The target is a TfoX C-terminal domain-containing protein.

Target sequence: MNDELLNLKNLGKTSTQWLHAVGIHSATDLRRLGSVGAYRAVRARGFRASKVLLYAIEGALLDVHWNELSPDHKAALLGELETFPVRNKS

Starting nanobody: QLQLVESGGGLVQAGGSLRLSCTASGSTYFMGWFRQGPGKEREFVAYIRSFSGTTYYADSVKGRFTISRDNAKNTLYLQMNSLKSEDTAVYYCAALYISGGTAELVWGKGTRVTVSS

Here is the predicted structure of the unmutated complex.
Amino acid sequence: MNDELLNLKNLGKTSTQWLHAVGIHSATDLRRLGSVGAYRAVRARGFRASKVLLYAIEGALLDVHWNELSPDHKAALLGELETFPVRNKS
Amino acid sequence: QLQLVESGGGLVQAGGSLRLSCTASGSTYFMGWFRQGPGKEREFVAYIRSFSGTTYYADSVKGRFTISRDNAKNTLYLQMNSLKSEDTAVYYCAALYISGGTAELVWGKGTRVTVSS
């Protein structure tokens, strides 16, 4: 059985293991939480994810490589992270 | 600079409904609602990502409030149903403005909602 998350762009063995550890097992789970929500859950668990993971998840949900996110888009993700708290690990 | 204008506040009986609006003068990445009740700190209510339409809600309003956006009009809405006295607050529209790789949070002046018993 293939890991559904590994079929998404930008996600590799380490990032998918972290996502599984916080209860995220599918693209549907990932879309429900969104990039900021999923990133927060991974960080709250204590994993030492960098901001690259935040960008990687956003790109995965948009089906683009994370390095194709514009500087403005990356700034928007960081602004969302700082501005809008998301409860329930999401 | 981005400008935000809220409307739709008013007096409503508990159990009733109101719809708030916020029009932005330009493009935004995210828009949301915060509120400040009497003697309380400003608290998050809901926000929406302009691009994807993904929504997020504070637990206290989930299931009762619906945030939405008309991208063509740069207008944010908050449909508030099953209102309670604890929803009484000034409701502020907020938007994230991005320029040159930096983010700036912009606030409207607020619109007052009073829920009477």

Every outcome here comes from scoring a predicted complex, so structures and verdicts alike are computed, not measured.

The first candidate makes the swaps Y47->R + Y56->K + L96->Q in the binder and is predicted to bind worse than the starting design, which remains the baseline. Originally, Y47 hydrogen-bonds to target E80 and lies against target F84, Y56 meets target V86, and L96 covers target A76 and G79. The candidate has no reliable placement on the target, possibly because flexible polar side chains replace so much packing surface.

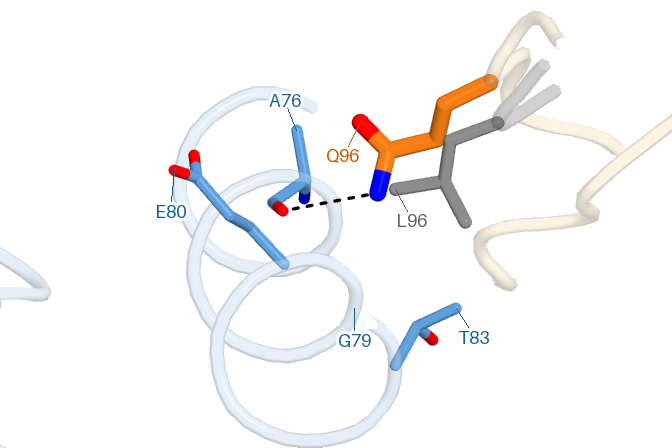
Binder swap L96->Q near target A76, G79, E80 and T83, with the old side chain gray, the new one orange and target residues blue. In every panel, a dashed line is a polar contact in that particular model; the text follows the consensus of the predictions, so the two can differ.

F30->S + Y47->D + F51->R scores below the baseline and is dropped. It removes the rings of F30, which rests on target A76, E80 and F84, of Y47, and of F51, which touches target L62. The resulting complex is too uncertain to read. Lost aromatic surface is a plausible cause, as is repulsion between the new aspartate and target E80.

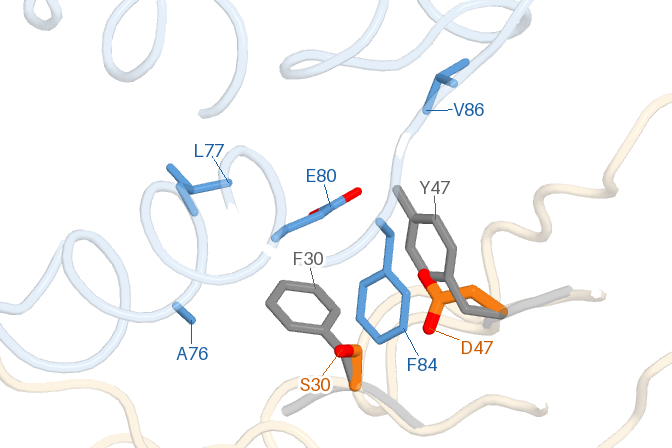
Y47->D + F30->S, laid onto the baseline's pose, with target A76, L77, E80, F84 and V86.

With G100->E alone, the candidate scores about level with the baseline, and glycine stays. Either residue only grazes target D72, which may be why an added negative charge matters so little. Binder F44 loses its contact with target P85 at no evident cost.

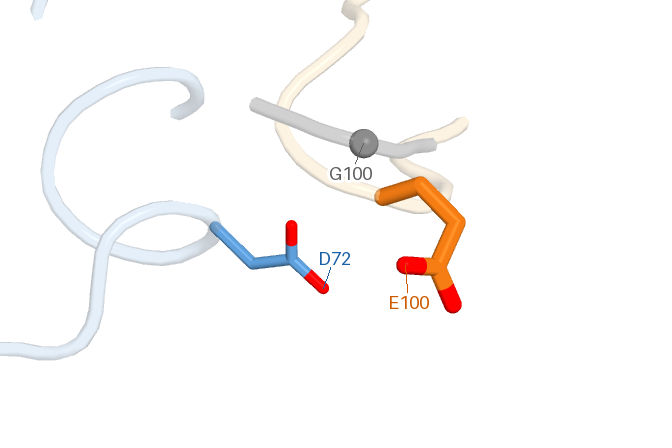
Binder swap G100->E beside target D72.

The combination Y47->R + I98->V + G100->S is predicted to bind worse and is set aside. In the baseline, I98 sits against target D72, A75 and A76, while the candidate yields no dependable contacts. Arginine might seem a natural partner for target E80, but both candidates carrying R47 have fallen short. Opposite charge may not replace a well-seated tyrosine, although the accompanying swaps could also be responsible.

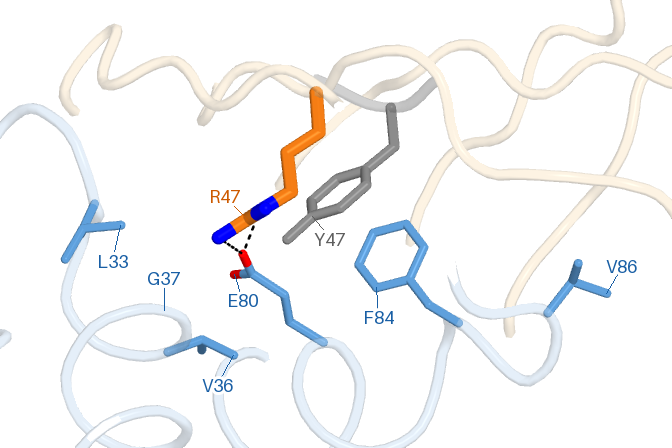
Binder swap Y47->R among target L33, V36, E80, F84 and V86.

F30->Y + A103->P + L105->T scores above the starting design and becomes the baseline. Y30 keeps the phenylalanine's packing and adds hydrogen bonds to target E80 and the backbone of target A76. P103 settles against target A75 and G79, which alanine hardly reaches. T105 touches target T83 as leucine does, but also hydrogen-bonds to it. Elsewhere, binder F44 picks up target V86, and binder G101 loses a backbone hydrogen bond to target D72. Each swap adds an interaction while preserving packing, so any of them may contribute.

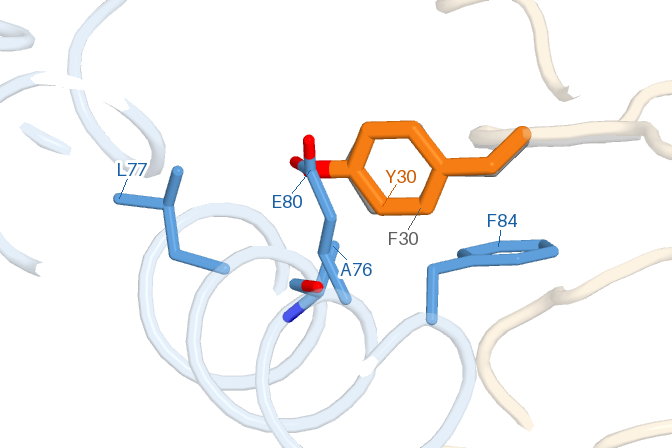
Binder swap F30->Y with target A76, L77, E80 and F84.

The single swap L96->V is predicted to bind better and is carried forward. Leucine lies over target A76 and G79, whereas valine, shorter by a carbon and branched nearer the backbone, lies over target G79 and T83. Glycine leaves the target's helix bare here, and a compact hydrophobic side chain probably suits the close approach this allows.

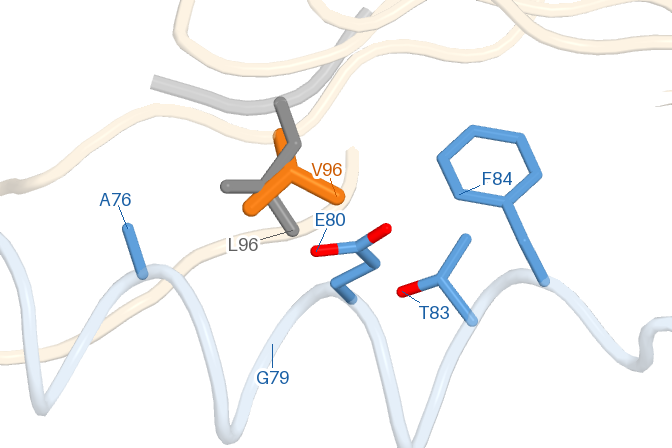
Binder swap L96->V facing target A76, G79, E80, T83 and F84.

Next, Y47->I + R49->N + Y56->V scores far below the baseline and is discarded. I47 still touches target E80 and F84 but cannot supply tyrosine's hydrogen bond. R49 forms salt bridges with target E58 and E80 and a hydrogen bond to target S35, while neutral N49 manages only a hydrogen bond to E58. Binder F44 also loses its backbone bond to target N88, and binder V96 slips off target T83. New packing, including V56 on target L33, apparently cannot make up for the depleted polar network.

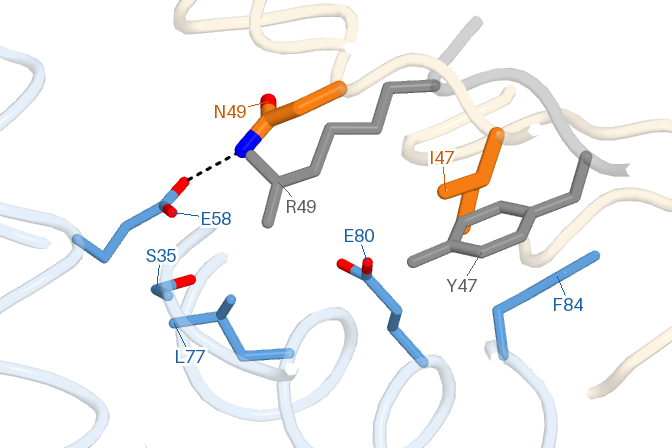
Y47->I + R49->N with target S35, E58, L77, E80 and F84.

A candidate bearing S50->V + I98->V + E104->K is predicted to bind better, and all three swaps enter the baseline. V98 meets target D72, A75 and A76 just as isoleucine does. Binder positions 50 and 104 make no consistent contact with the target before or after. The contacts do not explain this gain, and no single swap can claim it.

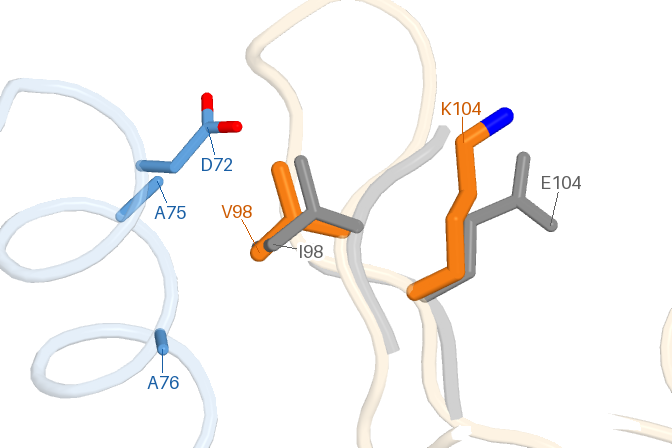
I98->V + E104->K, shown with target D72, A75 and A76.

Y29->D + R49->Y + T105->M is predicted to bind much worse, so the baseline stands. It gives up the ring that touches target A76, the arginine that bridges target E58 and E80, and the hydroxyl that bonds to target T83. No trustworthy pose emerges. Removing a positive charge while adding a negative one is probably a poor match for this acidic surface.

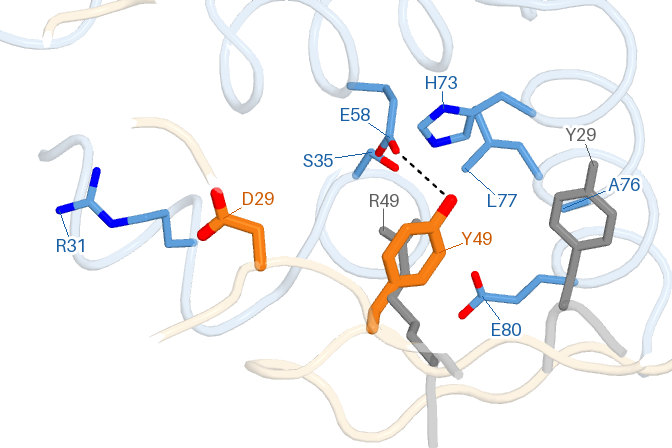
R49->Y + Y29->D near target S35, E58, H73, A76 and E80.

The swaps Y30->F + V96->M + V98->M score far below the baseline and are not kept. F30 lacks the hydrogen bond to target E80 and loses touch with target A76. M96 shifts from target G79 and T83 to A76, and M98 retains only target D72. Binder P103 parts from target G79 and binder R49 from target S35, though binder Y56 gains a backbone partner in target L33. The longer methionines reach less of the helix than the valines do, suggesting that extra length spoils the fit.

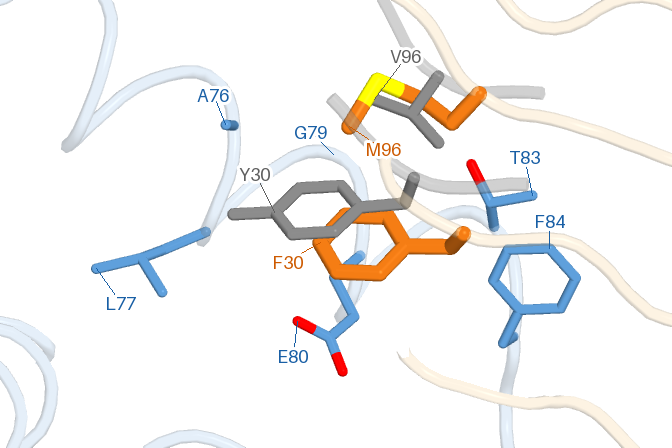
Y30->F + V96->M beside target A76, G79, E80, T83 and F84.

With Y30->R + A94->K + P103->D, predicted binding is far worse, and the baseline is unchanged. Y30 packs along the helix and bonds to target E80, A94 touches target F84, and P103 covers target A75 and G79. The candidate cannot be placed with confidence. Charged groups are costly to strip of water, and these largely nonpolar sites probably offer little in return.

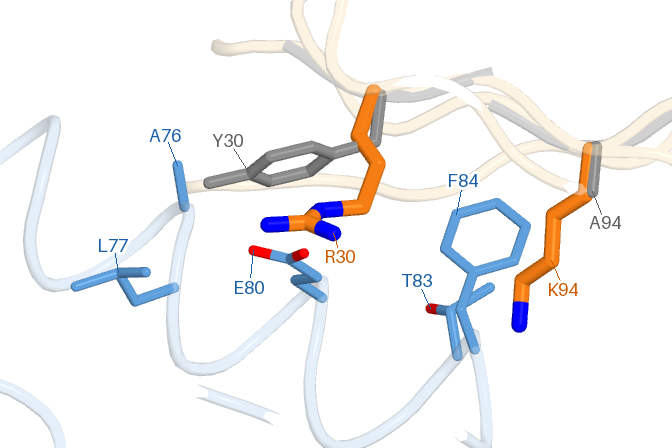
Y30->R + A94->K, overlaid on the baseline's pose, with target A76, E80, T83 and F84.

T55->I + V96->L + P103->L scores far below the baseline and goes no further. T55 has no lasting contact with the target, but V96 and P103 both lie against target G79, and both become bulkier. The new arrangement is uncertain, so crowding is only an inference. It does agree with the earlier advantage of valine over leucine at binder position 96.

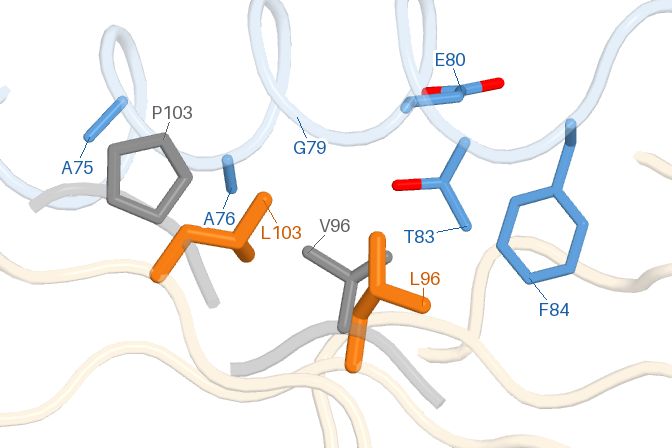
V96->L + P103->L facing target A75, A76, G79 and T83.

For T28->A + F51->I + T54->D, predicted binding is about the same, and the baseline is retained. None of these positions engages the target steadily in either version, including F51, which touches target L62 in the starting design. That detachment probably explains why changes in size and charge pass with little effect.

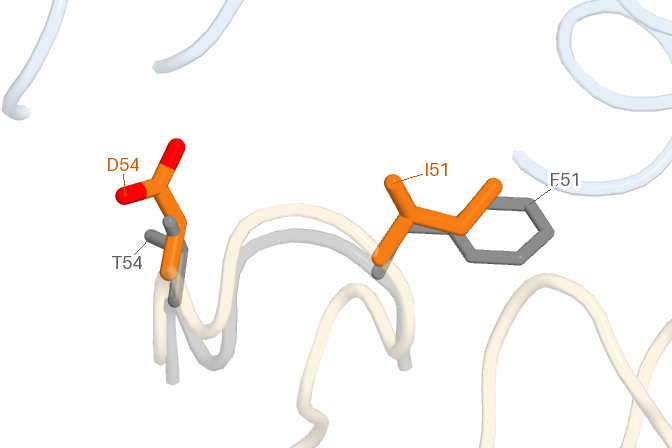
Binder swaps T54->D + F51->I, with no target residue near enough to draw.

The candidate Y47->K + R49->L + T105->N is predicted to bind much worse and is rejected. It replaces the side chains that hydrogen-bond to target E80, S35 and T83, removes the arginine's salt bridges, and finds no convincing position on the target. Lysine keeps a positive charge in the neighborhood, which suggests that the shape and placement of the polar groups matter beyond their net charge.

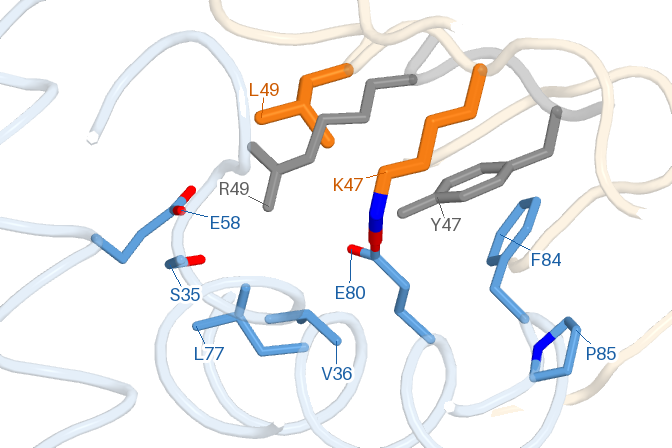
Y47->K + R49->L among target S35, E58, E80, F84 and P85.

V50->S + V96->L + V98->L scores far below the baseline, so the valines stay. Binder position 50 remains out of steady contact. L96 keeps target G79 but loses T83, and L98 keeps target D72 but loses A75 and A76. Binder Y30 gains a hydrogen bond to the backbone of target A76, and binder R49 adds packing against target E80, without rescuing the result. Again, larger side chains seem to fit this helix less well, though a role for position 50 cannot be excluded.

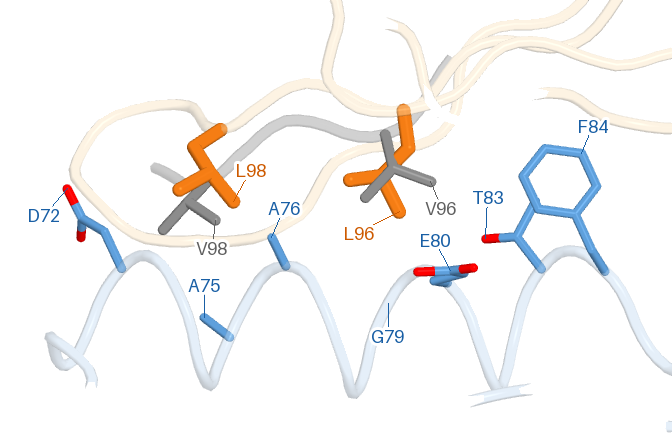
V96->L + V98->L along target D72, A75, A76, G79 and T83.

Y29->T + Y47->F + Y56->T is predicted to bind far worse and is left behind. T29 still touches target A76, and binder position 56 merely brushes the target in both versions. F47 preserves the packing against target E80 and F84 but lacks the hydrogen bond to E80, while binder R49 loses its bond to target S35. With packing so little altered, the missing Y47 hydroxyl is a reasonable suspect, although it is not tested alone.

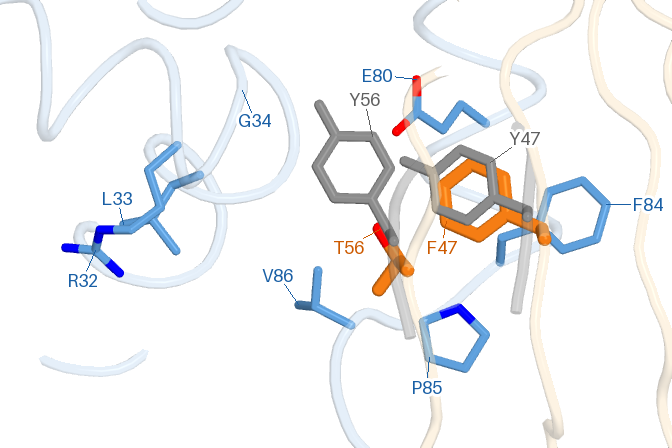
Y47->F + Y56->T with target R32, L33, G34, E80, F84 and V86.

Combining Y30->D + G32->M + Y47->F gives a candidate that scores far below the baseline and is not adopted. Both tyrosines that hydrogen-bond to target E80 are gone, and a long side chain replaces a glycine that skims target F84. The modelled pose is unreliable, but repulsion from target E80 and crowding at target F84 are plausible contributors.

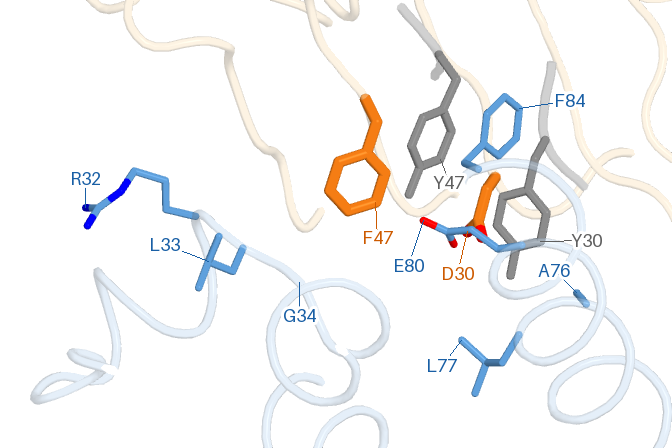
Y30->D + Y47->F near target L33, A76, L77, E80 and F84.

The best design overall carries F30->Y + S50->V + L96->V + I98->V + A103->P + E104->K + L105->T. It is predicted to bind far better than the starting nanobody, with moderate confidence in the modelled interface.

Final sequence: QLQLVESGGGLVQAGGSLRLSCTASGSTYYMGWFRQGPGKEREFVAYIRVFSGTTYYADSVKGRFTISRDNAKNTLYLQMNSLKSEDTAVYYCAAVYVSGGTPKTVWGKGTRVTVSS

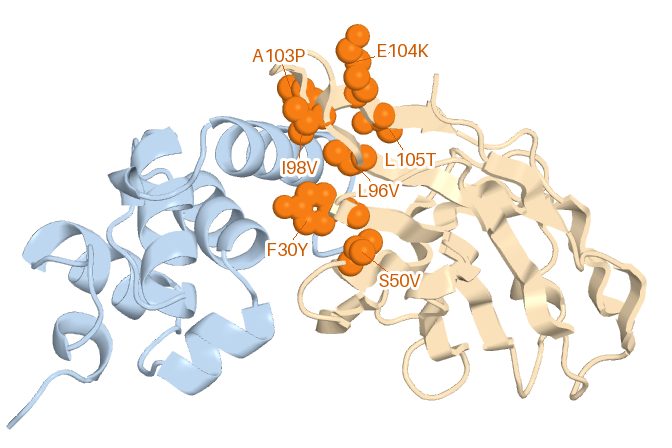
The whole final complex, with the target pale blue, the binder pale orange and side chains that differ from the start as orange spheres.

The predictions favor a binder that surrounds target E80 with polar partners. Tyrosines at binder positions 30 and 47 each offer it a hydroxyl while laying a ring against target F84, and arginine at binder position 49 bridges target E58 and E80 and bonds to target S35. Binder F34, F44 and A94 complete the nonpolar cover of target F84, with F44 also reaching the target's loop residues P85 and N88.

Along the target's helix from D72 to T83, the predictions favor compact binder side chains: valine at 96 and 98, proline at 103, and a hydrogen-bonding threonine at 105. Only the benefit of V96 is shown in isolation, and the other preferences are inferred from combined swaps. Binder V50 and K104 belong to the best design without a visible role at the interface, while positions 28, 51, 54 and 100 appear tolerant of change. The lower-scoring candidates argue against replacing binder Y30, Y47 or R49, placing acidic side chains near target E80, putting charges into nonpolar contacts, and adding bulk at binder positions 96, 98 and 103.